Mutating a minibinder against a DUF35 domain-containing protein

The starting design was a 93-residue helical minibinder that rested mainly its first two helices against loops of a DUF35 domain-containing protein from Eubacteriales. Nothing was measured in a lab: every structure and outcome here was a computational prediction.

Target, possibly one domain of the protein: MDKLYYCVDCRRVFREDICPYCGSTKIKELVVNAPVNILGTKLKGKIMKIGKDEVKVIHVNAETKEKYIKSYSIEKLKKVL

Starting binder: HRLMNAYKKYKKAIIKDLQKVKRSSKRIPKIWREIVRDLRKLKNAAKKGAREFIRPYLVLILNLVRLWRIASKNDKKSVRRIIVSINRIAAAA

Folding the sequences together gives this model.
């Protein structure tokens, strides 16, 4: 299974060895428990499982403190630095 | 494997030239992203062999020509060098 990476410069997530969004070669592996934002939302979470076509992210509801899991495509993720 | 070895030989030069291309118009970032993804597909095809290499090679060349057509005069030189490098990899088949 191919690893996921994030770009240090733009924080976008991808599987290529150069950032397809900004062209940076400053990339790091995105691993389980890494903090991420969900693009287009205010949600933050941590990587729970890295799948072939999707990534499972664990979130905490700020009001109830309950944990829940959602799946996202790679394009919706952004690394929290 | 001859294709994979050729890919490895030219990979760094291809990336360096691709990074020189300025993403100044709306179409360039999309085509640029497609080329980066095409390079990964070419790498994966090179592991499999010459027959699997043909289609990813043609797709990559098409997108490189598309980029060449819209790139600035100086950036056209960088794209041409990439095309030459891709053709040198293909010659290893």
């Amino acid at each position: 299974m191919d690893k996921l990476y994030y770009c240090v410069d733009c924080r976008r997530v991808f599987r290529e060895d150069i950032c397809p969004y900004c062209g940076s070669t400053k990339i790091k592996e995105l691993v389980v428990n890494a903090p991420v934002n969900i693009l287009g939302t205010k949600l933050k979470g941590k990587i729970m499982k890295i799948g072939k076509d999707e990534v499972k992210v664990i979130h905490v509801n700020a009001e109830t403190k309950e944990k829940y899991i959602k799946s996202y495509s790679i394009e919706k993720l952004k690394k929290v630095l | 494997h001859r294709l994979m070895n050729a890919y490895k030989k030219y990979k760094k030069a291809i990336i360096k030239d691709l990074q020189k291309v300025k993403r100044s118009s709306k179409r360039i970032p999309k085509i640029w992203r497609e080329i980066v993804r095409d390079l990964r597909k070419l790498k994966n095809a090179a592991k499999k062999g010459a027959r699997e290499f043909i289609r990813p090679y043609l797709v990559l060349i098409l997108n490189l020509v598309r980029l060449w057509r819209i790139a600035s005069k100086n950036d056209k030189k960088s794209v041409r060098r990439i095309i030459v490098s891709i053709n040198r990899i293909a010659a290893a088949a």

On binder helix 2, Trp32, Arg33, Val36 and Arg37 covered target Glu16, Ile18, Pro20, Tyr21 and Gly23, while Arg40 formed salt bridges with target Asp2 and Glu16. On helix 1, Lys11 paired with target Asp17. Binder Gln19 and Arg23 hydrogen-bonded to the target backbone.

1. V36K/R37W/R40Q changed helix 2, where Val36 touched target Glu16, Ile18 and Pro20, Arg37 hydrogen-bonded to target Tyr21, and Arg40 paired with the nearby acids. Binding was expected to decrease relative to the start, which was retained. No reliable pose emerged, but losing both nonpolar packing and charge pairing may have hurt.

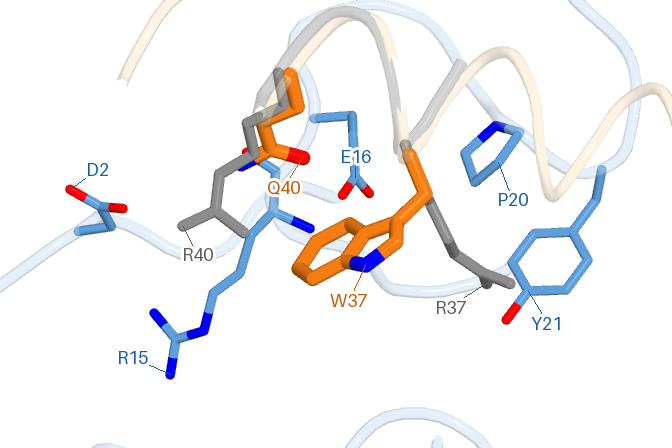
R40Q and R37W near target Asp2, Glu16 and Tyr21, with old side chains gray, new ones orange and target residues blue. Here and below, any dashes link polar atoms that lie close in one sampled model; a bond that most other predictions lack is treated as absent in the text.

2. R23N/V36K/R37K/R40K put lysines at those same helix positions and replaced the loop arginine bonded to target Cys22. This was predicted to hinder binding and was dropped. Placement was uncertain, though positive charge alone seemed a poor substitute for the original side chains.

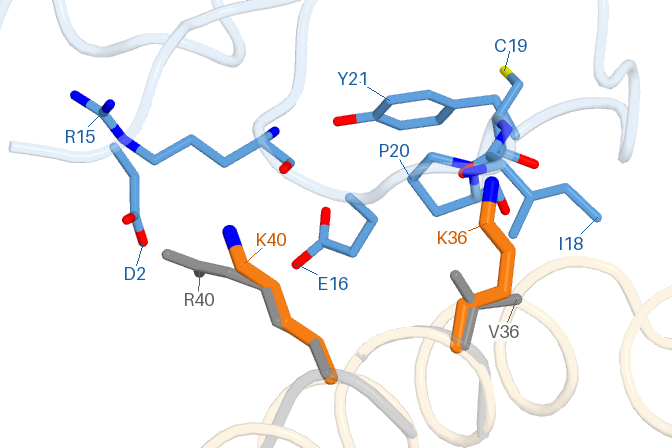
V36K and R40K near target Asp2, Glu16, Ile18 and Pro20.

3. K47R altered a helix 2 lysine with no stable target contact. The variant was predicted to track the running best closely and was not kept. Arg47 gained a salt bridge to target Asp2 while Arg40 lost its bridge to target Glu16, so gains and losses may have cancelled.

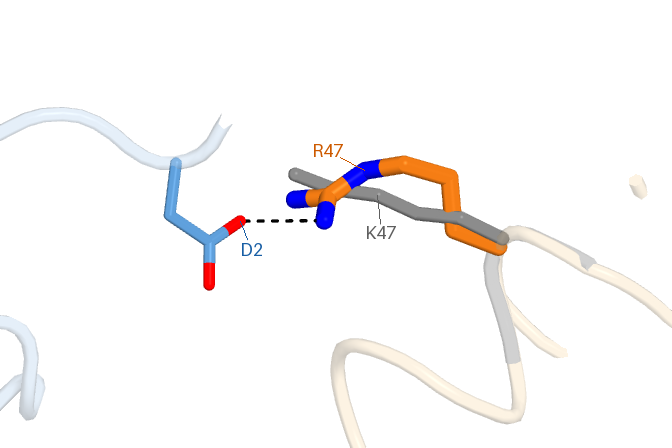
K47R beside target Asp2.

4. W32F/R37H/R40Y/K47R combined that mutation with replacing the tryptophan on target Ile18, Pro20 and Gly23 and both arginines on target Glu16. It ranked higher for predicted binding and became the running best. Phe32 still met target Pro20 and Gly23, His37 hydrogen-bonded to target Glu16, and Arg47 had no steady partner. Tyr40 bonded to target Asp2 and lay against Arg15 and Glu16. A ring tipped with a hydroxyl plausibly suited that patch, though no mutation could be credited alone.

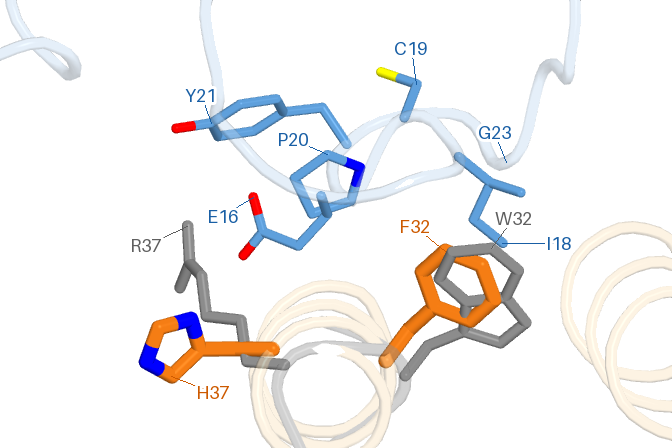
W32F and R37H near target Glu16, Ile18, Pro20 and Gly23.

5. Q19K/F32Y/V36L/K43T changed the glutamine bonded to target Gly23, both Phe32 and Val36 over target Pro20, and a lysine now paired with target Asp17. Modelled binding was far looser, and the variant was discarded. With no dependable pose, crowding by the larger side chains was only a guess.

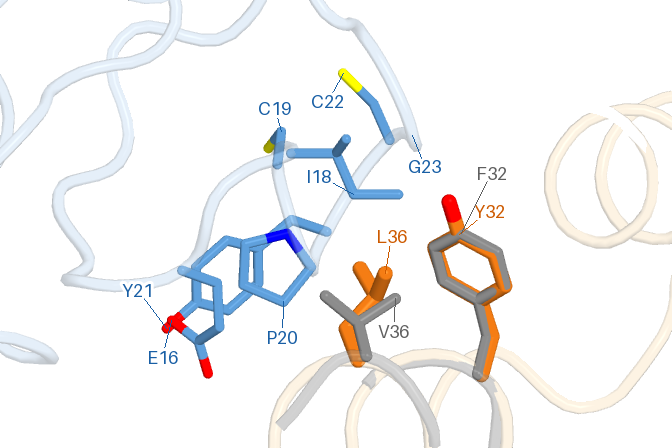
V36L and F32Y near target Ile18, Pro20 and Gly23.

6. Q19I alone replaced the helix 1 glutamine hydrogen-bonded to the backbone of target Gly23. Binding was expected to decrease, so glutamine stayed. Ile19 only grazed target Ile18, Gly23 and Thr25, apparently giving up a hydrogen bond for little packing in this pose.

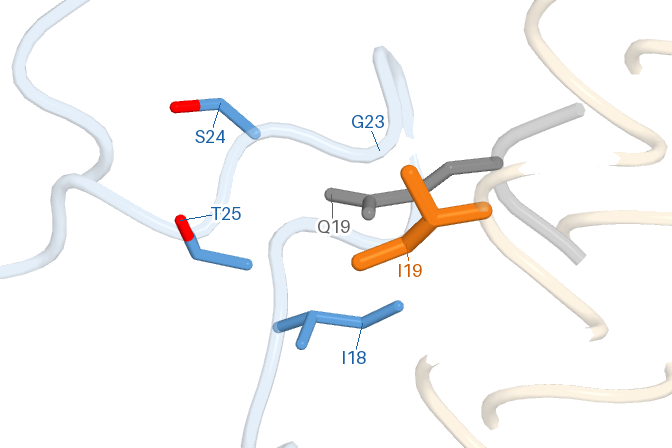
Q19I near target Ile18, Gly23 and Thr25.

7. I15W/Y40N/N44K replaced an isoleucine resting on target Ile18, the tyrosine bonded to target Asp2, and an asparagine brushing that acid. The set was predicted to hinder binding severely and was dropped. It could not be placed reliably; tryptophan may have been too bulky, or Asn40 too short.

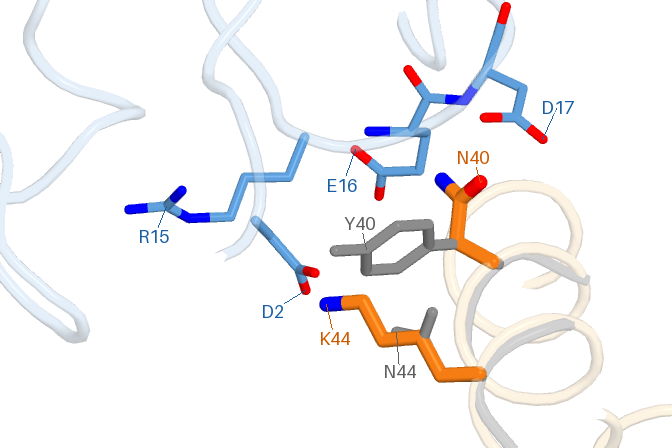
Y40N and N44K near target Asp2, Arg15 and Glu16.

8. Q19K/F32L/V36K/K76R changed side chains covering target Glu16, Ile18, Pro20 and Gly23, plus a noncontacting lysine on helix 4. It was predicted to fall far short of the running best and was discarded. As with the earlier V36K variants, no clear pose emerged, suggesting without proving that charge fitted poorly there.

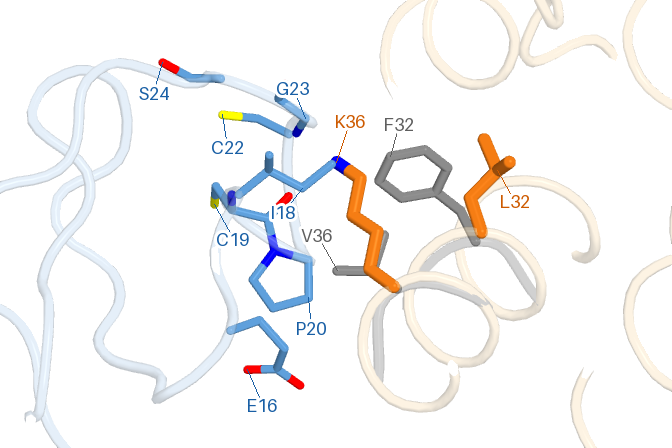
V36K and F32L near target Glu16, Ile18 and Pro20.

9. P29H/R33L/H37K replaced a noncontacting proline on helix 2, the arginine on target Pro20 and Tyr21, and the histidine bonded to target Glu16. It ranked far higher for predicted binding and became the running best. The pose shifted, with His29 on target Cys22, Leu33 on target Pro20 and Tyr21, and Lys37 on target Pro20. Binder Gln19 traded its backbone bond for packing against target Thr25. Leucine and the lysine's hydrocarbon stem probably suited the target's rings, although their contributions were not separated here.

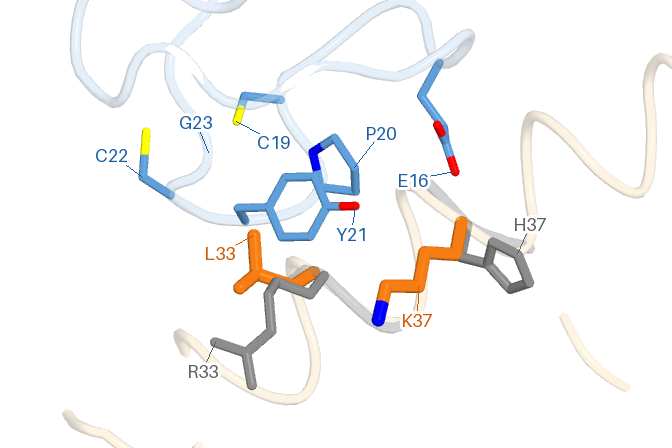
R33L and H37K near target Glu16, Pro20 and Tyr21.

10. Q19H/H29D/F32W/Y40D altered contacts with target Thr25 and Cys22, a phenylalanine now just skimming target Ile18 and Gly23, and the tyrosine on target Asp2. Predicted binding was far looser, and the set was dropped. The pose was unreliable, but Asp40 may have been repelled by target Asp2 and Glu16.

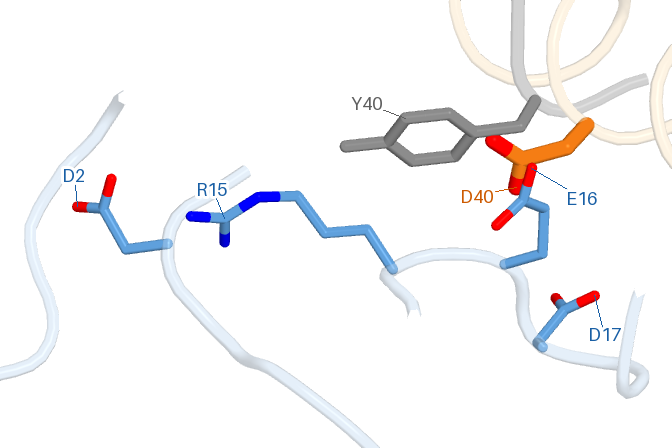
Y40D near target Asp2, Arg15, Glu16 and Asp17.

11. K37N shortened the side chain lying against target Pro20. Binding was expected to decrease sharply, so lysine stayed. Asn37 barely reached target Glu16, and packing was also lost between binder Ile15 and target Asp17 and between binder Tyr40 and target Asp2. Lysine's reach, and perhaps its charge, seemed to help seat the binder.

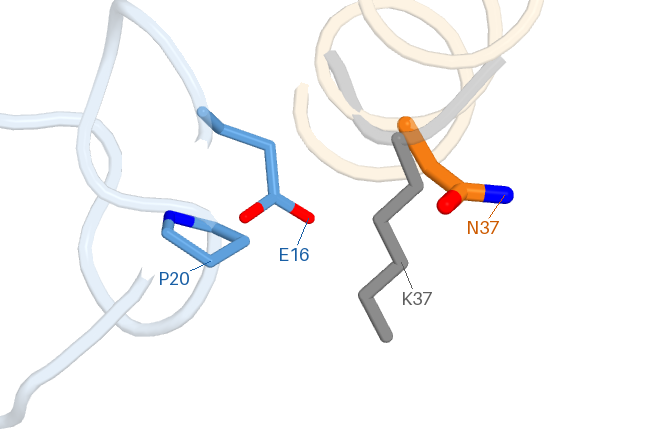
K37N near target Glu16 and Pro20.

12. F32Y/K37H/Y40H/R47Y changed the lightly engaged phenylalanine, the lysine on target Pro20, and two partners of target Asp2, which now included Arg47. This was predicted to hinder binding greatly and was rejected. Tyr32 bonded to the backbone of target Gly23, but His37 and Tyr47 had no stable contacts, and His40 kept only target Arg15 and Glu16. The new bond probably could not repay the losses at target Pro20 and Asp2.

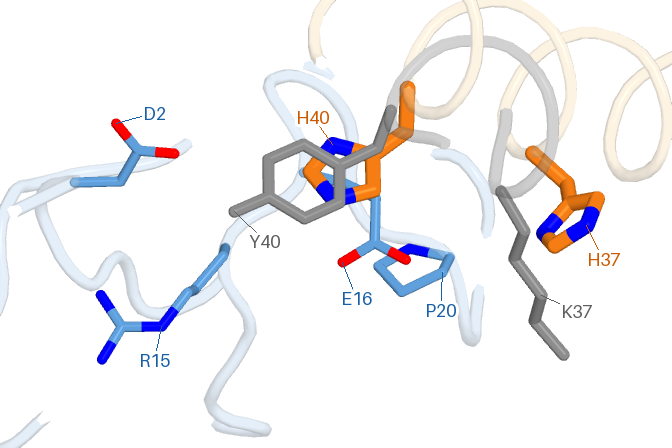
Y40H and K37H near target Asp2, Glu16 and Pro20.

13. R23N/H29K/F32K/L33K rewrote the binder surface facing target Pro20 through Gly23. It was expected to underperform the running best badly and was not kept. No trustworthy pose was found; clustered lysines may have been costly to bury against this uncharged stretch.

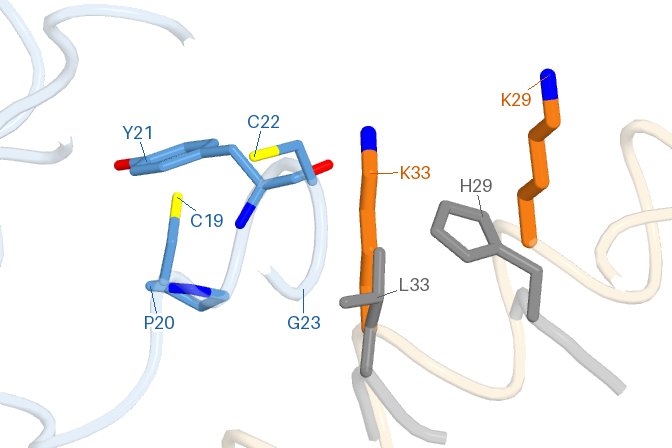
L33K and H29K near target Pro20, Tyr21 and Cys22.

14. R23L/K43R/R47K replaced the arginine bonded to target Cys22 and swapped the two basic residues paired with target Asp2. It ranked lower for predicted binding and was dropped. Arg43 kept its salt bridge, but Lys47 barely reached the acid and Leu23 only brushed target Cys22. Either loss could have contributed.

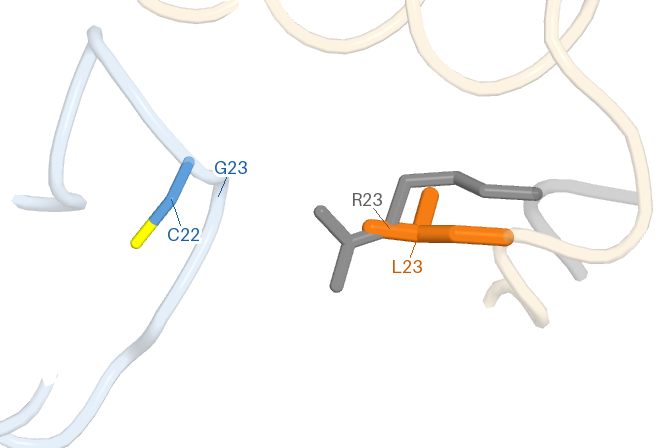
R23L near target Cys22 and Gly23.

15. R23Y changed only that loop arginine, which also rested on target Gly23. The variant was modelled to bind much like the running best, so arginine stayed. Tyr23 lay against target Gly23 and bonded to its backbone, apparently a fair exchange.

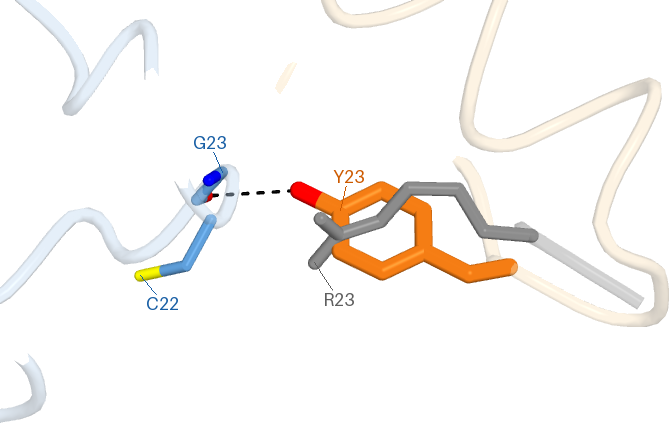
R23Y near target Cys22 and Gly23.

16. Y40H replaced the tyrosine spanning target Asp2, Arg15 and Glu16. Binding was expected to decrease, and tyrosine was retained. His40 still touched target Arg15 and Glu16 but lost both the hydrogen bond and the packing with Asp2, suggesting that tyrosine's extra reach mattered.

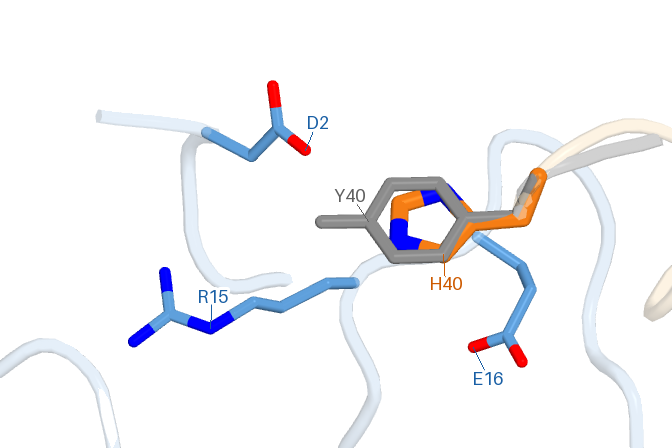
Y40H near target Asp2, Arg15 and Glu16.

17. Q19I came up again, with the glutamine now resting on target Thr25. It was predicted to help binding and joined the running best. Ile19 kept that contact, binder Phe32 settled onto target Ile18, and binder Arg23 lost its bond to target Cys22. Unlike in variant 6, glutamine had no hydrogen bond to give up, which likely explained the reversal.

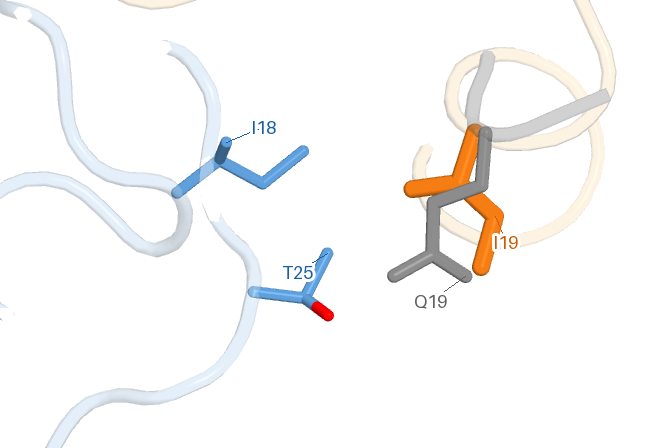
Q19I near target Ile18 and Thr25.

18. K43A trimmed a helix 2 lysine salt-bridged to target Asp2. The variant was predicted to trail the running best by a wide margin and was discarded. Ala43 made no stable contact, pointing to the lost charge pair as the likely cause.

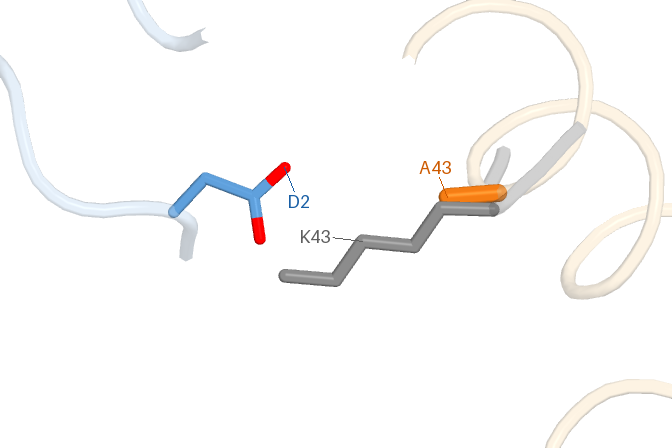
K43A beside target Asp2.

19. R23N/N44K/R80L changed the loop arginine, now bonded to target Gly23, the asparagine grazing target Asp2, and a noncontacting arginine on helix 4. It ranked about equally for predicted binding and was not adopted. None of the new side chains engaged the target steadily, while binder Leu18 and Ile19 gained packing on target Ile18, perhaps offsetting the lost bond.

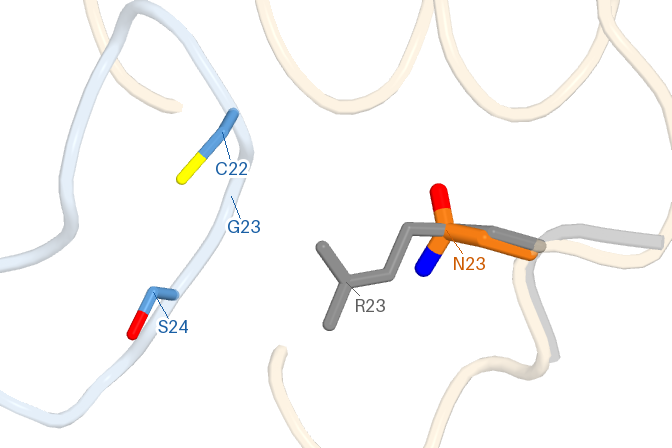
R23N near target Cys22, Gly23 and Ser24.

The overall best was variant 17, carrying Q19I/P29H/W32F/R33L/R37K/R40Y/K47R relative to the start. Its predicted binding was far better than the starting design's, and its interface was modelled with confidence.

Final binder: HRLMNAYKKYKKAIIKDLIKVKRSSKRIHKIFLEIVKDLYKLKNAARKGAREFIRPYLVLILNLVRLWRIASKNDKKSVRRIIVSINRIAAAA

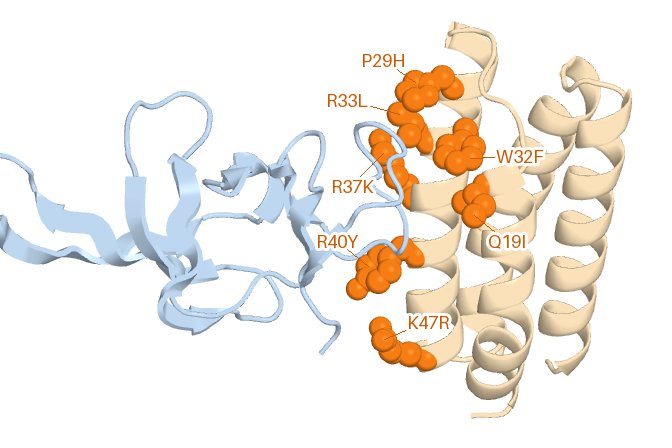
The final complex, with the target pale blue, the binder pale orange and side chains that differ from the start as orange spheres.

Taken together, the predictions favored a binder that surrounded target Asp2 with complementary partners: positive charges at 43 and 47, and a tyrosine at 40 that bonded to the acid while covering target Arg15 and Glu16. Single mutations supported Lys43 and Tyr40, whereas the case for Arg47 was weaker. Around target Pro20 and Tyr21, they favored hydrocarbon contact from Leu33, Val36 and the long Lys37. Binder Ile15 and Phe32 covered target Ile18, and binder Lys11 paired with target Asp17. Isoleucine at 19 was favored only once the pose had shifted, and position 23 was fairly tolerant.

The predictions argued against shortening binder residues 37, 40 or 43. Less certainly, since these mutations came in groups, they also disfavored an acid at 40, lysine at 36, and a cluster of lysines facing the target's uncharged loop.